Q: What chemical problem does this site pose?

A: The target, a CheW-like domain-containing protein from a Gammaproteobacteria bacterium, offers strands and loops where greasy side chains lie among polar and charged ones. A binder has to cover the former without stranding the latter. All structures and changes in binding here are computed, not measured.

Q: The target sequence is MLLLLFRVGDERYGLEASQVVEVAPLVCLKMIPQTPDYIAGLFDYRGCPVPVIDLCRLSSEQSCKVCMTSRIIIVNYGAENGQRKILGLLAEQVTETVKQDPAALISSDISITAAPWLGDFVKDSEGMLQLIDVDGLLPKMLRTSLFSAAS

The starting binder, our first parent, is SRIRKIIDELGIKDEPMILAFHNLFRAFLKNLFKKGKLSEEDIEYHRKMFKEKGFSDEQFDKFKKIVLDVFQ

Predicted starting complex, target first:
């Protein structure tokens, strides 16, 4: 499987490349009032406002560093009821994709209520990384509010 | 699922303890995969981290045996 690799703080993460629409440079975002601190704002994607999650702030209380390799990863999100949504993920060191052996997956089959976005572990040549389950990133209540504001 | 079986064998049922276990397990695996083999000092470091999160030495010893048997 093909993984887009990135960092959130000192931890390595990956997303399946099939979930990625585009990787965009970090630009100024339009603030969304009354959202949690980990909502970085709205990104203008081809005339459509897209909400962006700061993964660094979601995982710790520190924002992603502003540097050349910090990017907005635009992903497909929650096609429940046939509605397609896209979501931006702000992360650090978004620099490479790698082909990963599915046999290297370590299933975590753990539903963690406080962190439902945490997926399987992957052993690789540099040690370990963890997959992100995009569908677990937004609480149900915030999904309705956030995508209504972005529409 | 191997991780779920470990949680069940350790008797971890409380959601805050499941999250704490996940974080401790991640740290143990990260160290194990980076080094290939954990020294006695590495093992005691992780035992201390488990104890600080409220896990007993018996729980850590079961965890260690299962994980090393599976991944080593």
């Amino acid at each position: 499987m093909l993984l887009l690799l990135f960092r959130v703080g000192d931890e390595r993460y990956g997303l399946e490349a099939s979930q990625v629409v585009e990787v965009a440079p970090l630009v100024c975002l339009k603030m969304i009032p009354q959202t949690p601190d980990y909502i970085a704002g709205l990104f203008d994607y081809r005339g459509c406002p897209v909400p962006v999650i700061d993964l660094c702030r979601l995982s710790s209380e520190q924002s992603c560093k502003v540097c050349m390799t910090s990017r907005i990863i635009i992903v497909n999100y929650g096609a429940e009821n046939g509605q397609r949504k896209i979501l931006g993920l702000l992360a650090e060191q978004v620099t490479e994709t790698v082909k990963q052996d599915p046999a290297a997956l370590i299933s975590s089959d753990i539903s963690i209520t406080a962190a439902p976005w945490l997926g399987d572990f992957v052993k690789d040549s540099e040690g370990m990384l963890q997959l992100i389950d995009v569908d677990g990133l937004l609480p149900k209540m915030l999904r309705t509010s956030l995508f209504s504001a972005a529409s | 699922s191997r991780i779920r079986k470990i949680i069940d064998e350790l008797g971890i049922k409380d959601e805050p303890m499941i999250l704490a276990f996940h974080n401790l397990f991640r740290a143990f695996l990260k160290n194990l995969f980076k080094k290939g083999k954990l020294s006695e000092e590495d093992i005691e470091y992780h035992r201390k981290m488990f104890k600080e999160k409220g896990f007993s030495d018996e729980q850590f010893d079961k965890f260690k045996k299962i994980v090393l048997d599976v991944f080593q």

Do S1Q and H22Q undermine what the parent does well?

A: Yes, predicted binding falls sharply. The binder's Ser1, in its opening strand, rests against target Asp109. His22, in its first helix, meets target Ile112, Leu118 and Phe121 and hydrogen-bonds to Gln130. Losing that ring may be costly, but the variant has no reliable placement to inspect.

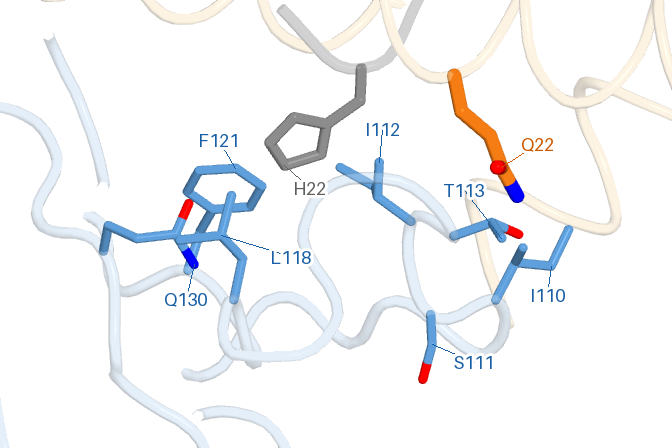
H22Q near target Ile112, Leu118, Phe121 and Gln130, with the old side chain gray, the new orange and target residues blue. Only one of the repeated predictions is pictured each time, with dashes for its possible hydrogen bonds; a bond that most other predictions lack is treated as absent in the text.

Q: Do S1R, H22N and K30L do anything to binding?

A: Yes, they greatly weaken it in the prediction. The binder again loses its His22 ring, and leucine cannot replace the salt bridge from first-helix Lys30 to target Glu11. With the pose uncertain, blame cannot be divided.

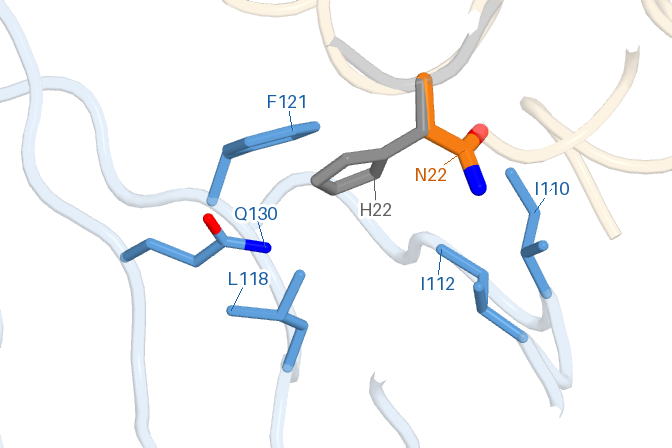
H22N overlaid on the parent's pose, near target Ile112, Phe121 and Gln130.

Q: Is R4K with L19I better, worse or the same?

A: Much worse, as modelled. The binder's loop residue Arg4 only grazes target Asp109, while first-helix Leu19 leans on target Ile112. Isoleucine branches closer to the backbone and may fit poorly, though no dependable pose confirms it.

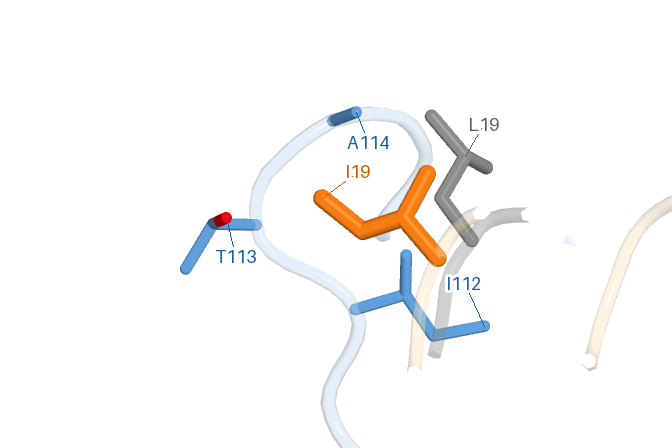
L19I beside target Ile112, Thr113 and Ala114.

Q: Do R4K and R26H improve binding?

A: No, predicted binding is far worse. From the first helix, the binder's Arg26 lies against target Phe121 and Met128, forms a salt bridge with Glu11 and hydrogen-bonds to Gln130. Shorter, mostly neutral histidine probably cannot do all that, but its placement is unresolved.

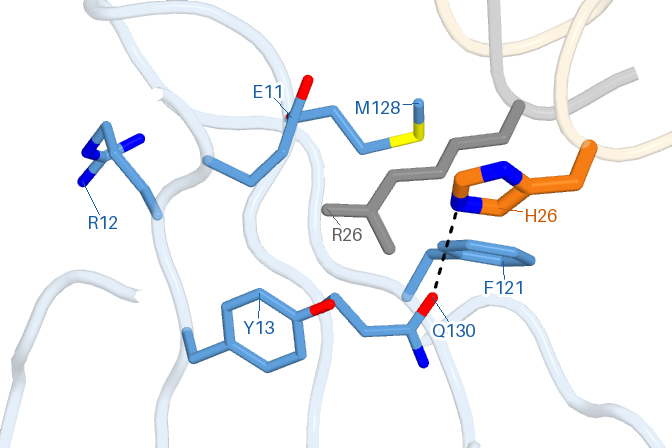
R26H among target Glu11, Phe121, Met128 and Gln130.

Q: How would you rate E15L with I18M for affinity?

A: Most likely strongly negative, by the prediction. In the binder's first helix, Glu15 skims target Ser111, Ile112 and Thr113, and Ile18 skims Ile110 and Ile112. The variant has no trustworthy pose, and such light contacts don't explain the loss.

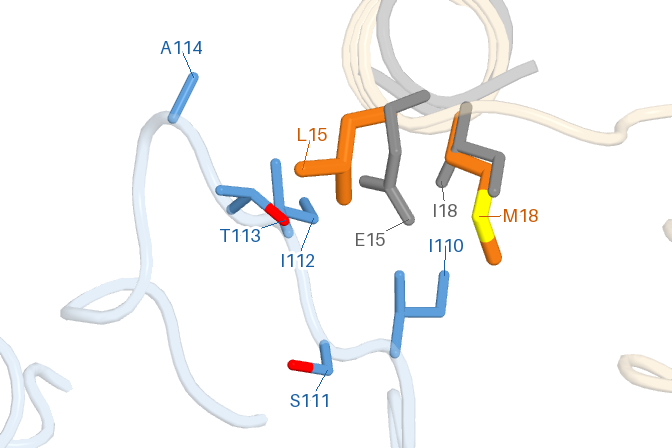
E15L and I18M overlaid on the parent's pose, along target Ile110 to Ala114.

Q: Will E15K with F33Y bind worse?

A: Yes, it is predicted to be far worse. The binder's first-helix Phe33 nestles among target Ile106, Lys123, Gly127 and Met128. An added hydroxyl may be unwelcome there, but position 15 also reverses charge, and the new arrangement is unclear.

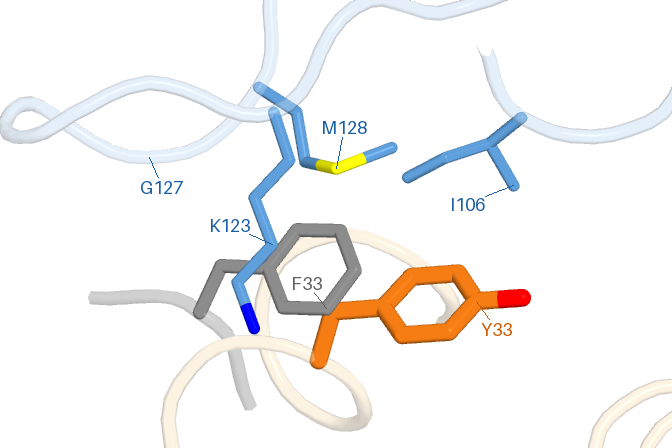
F33Y among target Ile106, Lys123, Gly127 and Met128.

Q: Do H22F and K30Q undermine the parent?

A: Yes, expected binding drops plainly, though less steeply. Phenylalanine keeps a ring but cannot hydrogen-bond to target Gln130, and glutamine gives up the salt bridge to target Glu11. Either could matter, and the pose is doubtful.

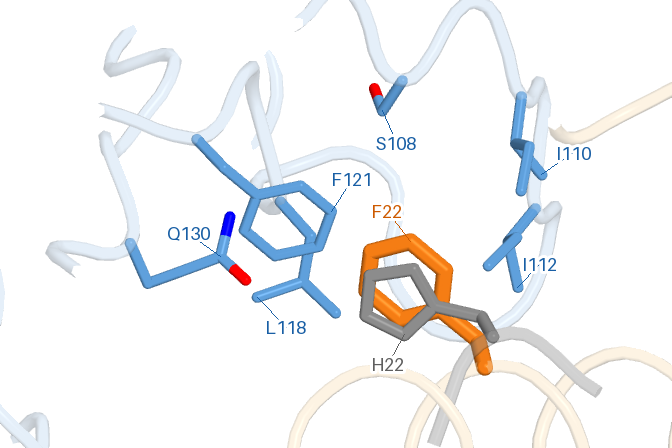
H22F near target Ile112, Leu118, Phe121 and Gln130.

Q: Do R4M and F33M affect binding at all?

A: Yes, the model has it much weaker. The binder loses a charge near target Asp109 and a ring against target Ile106 and Met128. Flexible methionine may replace that flat surface poorly, although no firm placement emerges.

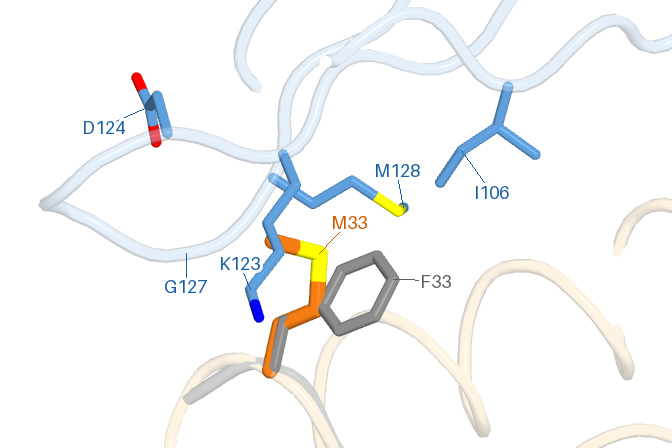
F33M overlaid on the parent's pose, near target Ile106, Lys123 and Met128.

Q: How does S1H with E15Y compare with the parent?

A: Far worse, in the prediction. Rings replace the binder's Ser1, beside target Asp109, and Glu15, near target Thr113. Crowding is conceivable, but without a credible pose the contacts give no answer.

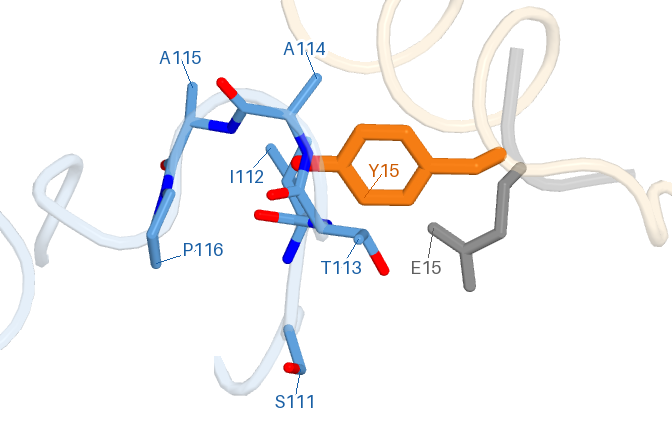
E15Y overlaid on the parent's pose, along target Ser111 to Pro116.

Q: Do I18Y and F25Y make it bind better?

A: No, computed binding falls a long way. The binder's first-helix Phe25 lies against target Phe121, where a hydroxyl might lack a partner. Tyrosine also adds bulk near target Ile110 and Ile112. Neither ring can be placed reliably.

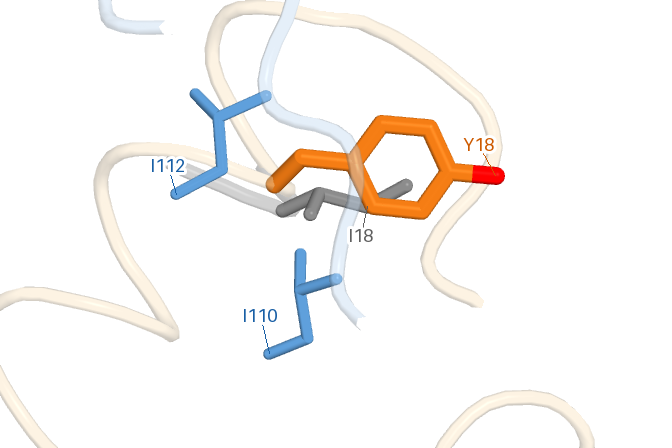
I18Y overlaid on the parent's pose, beside target Ile110 and Ile112.

Q: Is I7V with F25I positive, negative or null?

A: Very negative, the prediction suggests. The binder's loop residue Ile7 touches target Ile110, and Phe25 touches target Phe121. Both replacements are smaller and may leave gaps, though the pose is too uncertain to tell.

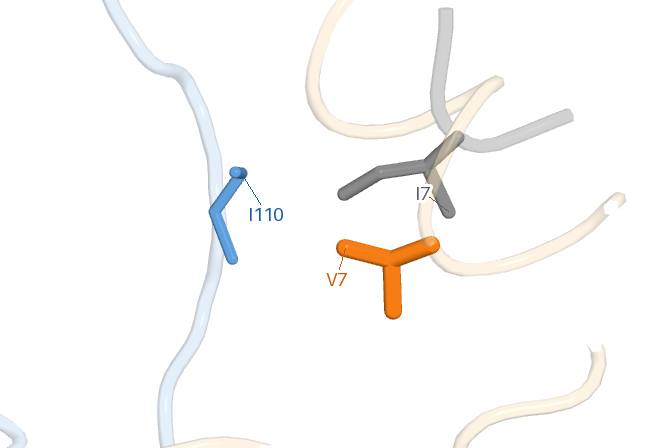
I7V beside target Ile110.

Q: Will R4M with I18R bind worse?

A: No, it is predicted to bind better and becomes the parent. Like Arg4, the binder's Met4 only brushes target Asp109. Arg18 lightly reaches target Asp109, Ser111 and Ile112, where a long side chain with a charged tip may suit the partly polar loop. The binder's Phe21 and Phe25 gain contact with target Ile110, while its Ile3 leaves Ser108, Ile110 and Phe121. Neither mutation can be credited alone.

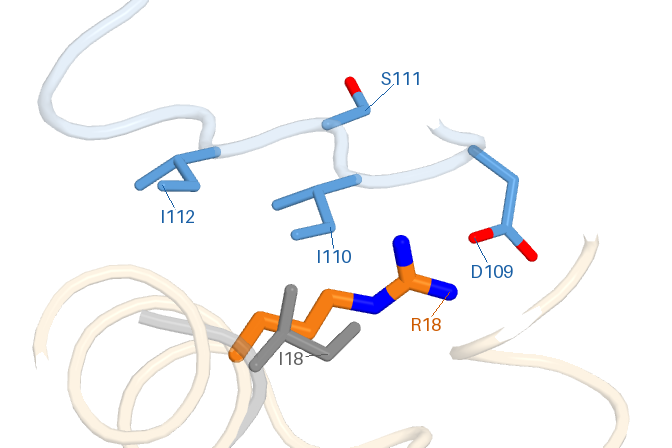
I18R near target Asp109, Ile110, Ser111 and Ile112.

Q: Do F25M and R26A undermine this new parent?

A: Yes, severely, according to the prediction. The binder's Phe25 now spans target Ile110 and Phe121, and Arg26 covers target Phe121 and Met128. Removing a ring and most of arginine's length probably uncovers this greasy patch, but no convincing pose results.

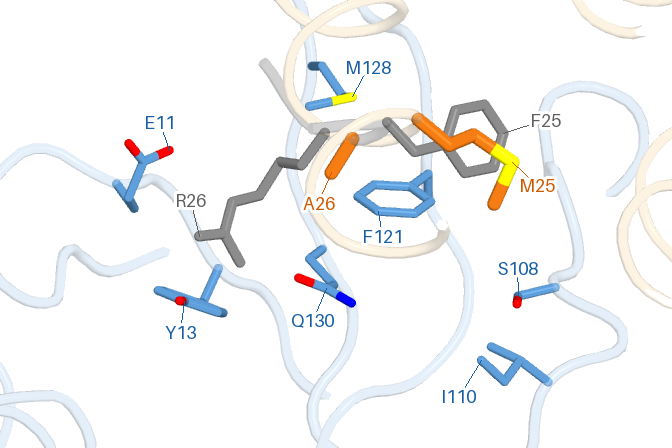
F25M and R26A near target Glu11, Ile110, Phe121 and Met128.

Q: Do K5I, I6N and N31E do anything to binding?

A: Yes, they strengthen predicted binding, and all three carry forward. In the binder's loop, Lys5 hardly meets target Asp109, whereas Ile5 lies against target Ile106 and pairs its backbone with those of Ser107 and Asp109. Asn6 merely grazes target Asp109, losing Ile6's backbone hydrogen bond. First-helix position 31 has no lasting target contact either way. The binder's Arg2 gains a hydrogen bond to target Ser107, and Phe25 reaches Ser108. Closer pairing along the target's strand may explain the gain.

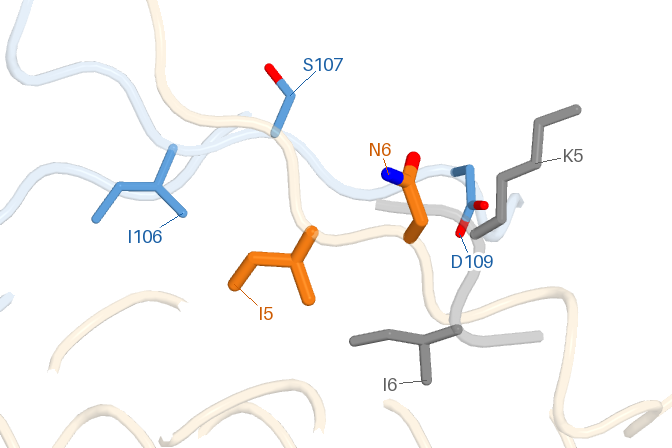
K5I and I6N near target Ile106, Ser107 and Asp109, with the old binder overlaid on the new pose.

Q: Is A20I with H22Y better, worse or the same?

A: Better, as modelled, so this becomes the parent. The binder's Tyr22 keeps histidine's contacts with target Ile112 and Leu118 and the hydrogen bond to Gln130, and adds Ile110. A ring with a polar group seems suitable, which fits the losses in designs carrying glutamine, asparagine or phenylalanine here. First-helix position 20 makes no steady target contact, though Ile20 could help indirectly. The binder's Lys30 also gains target Met128, while Glu15 stops nestling against Thr113.

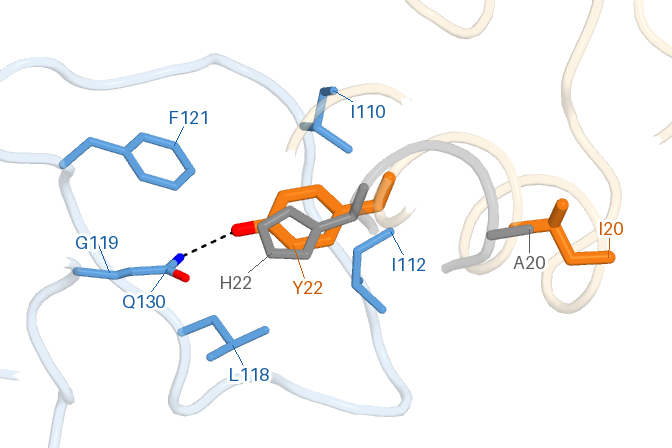
H22Y and A20I, with target Ile110, Ile112, Leu118 and Gln130.

Q: Do N6V and R18M improve binding?

A: No, predicted binding is far worse. The binder's Met18 lies against target Ile110 and Ile112 but forfeits Arg18's hydrogen bond to the Ser111 backbone, and Val6 loses the faint touch on Asp109. The binder's Ile3 gains target Ile110 but loses Ile106 and its backbone pairing with Ser107, while Leu19 leaves Ile112. Added greasy contact apparently cannot make up for these losses.

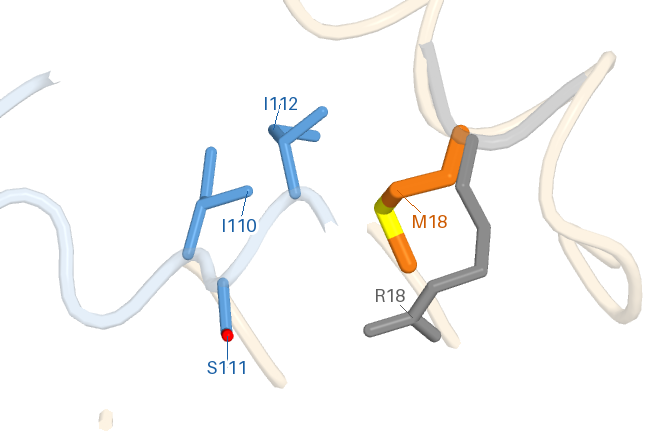
R18M beside target Ile110, Ser111 and Ile112.

Q: Which design is best overall?

A: The one combining R4M, K5I, I6N, I18R, A20I, H22Y and N31E. It is predicted to bind far better than the start, with a confidently modelled interface.

Its sequence is SRIMINIDELGIKDEPMRLIFYNLFRAFLKELFKKGKLSEEDIEYHRKMFKEKGFSDEQFDKFKKIVLDVFQ

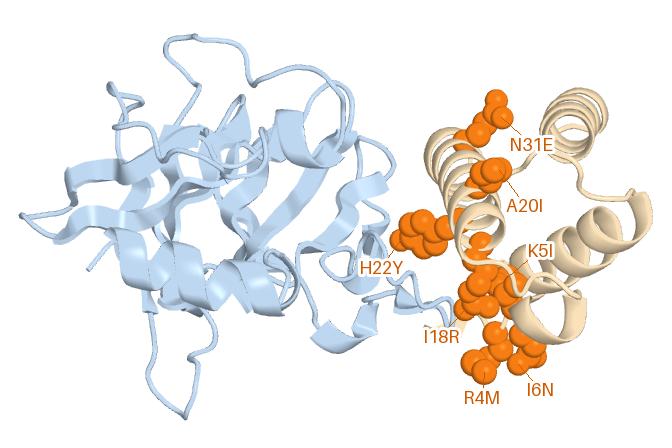
The whole final complex, with the target pale blue, the binder pale orange and side chains differing from the start as orange spheres.

Q: What does this target want from a binder?

A: The predictions favor a hydrophobic helix face with polar anchors. On the binder, that means phenylalanines at 21, 25 and 33 and leucines at 19 and 29, covering target Ile106, Ile110, Ile112, Phe121 and Met128. Ile7 and Phe71 extend the cover. Position 22 suits a hydrogen-bonding ring, with tyrosine reaching target Gln130.

Long, charged side chains supply further anchors: the binder's Arg18 to the target's Ser111 backbone, Arg26 to Gln130, Lys30 to Glu11 and Glu15 to Thr113. The opening strand follows the target's, with binder Arg2 and Ile3 hydrogen-bonding to Ser107 in the final model.

The predictions discourage shrinking Arg26, replacing the phenylalanines at 25 and 33, or stripping polar groups from 15, 18, 22 and 30. Since mutations always come in combination, each of these preferences remains an inference.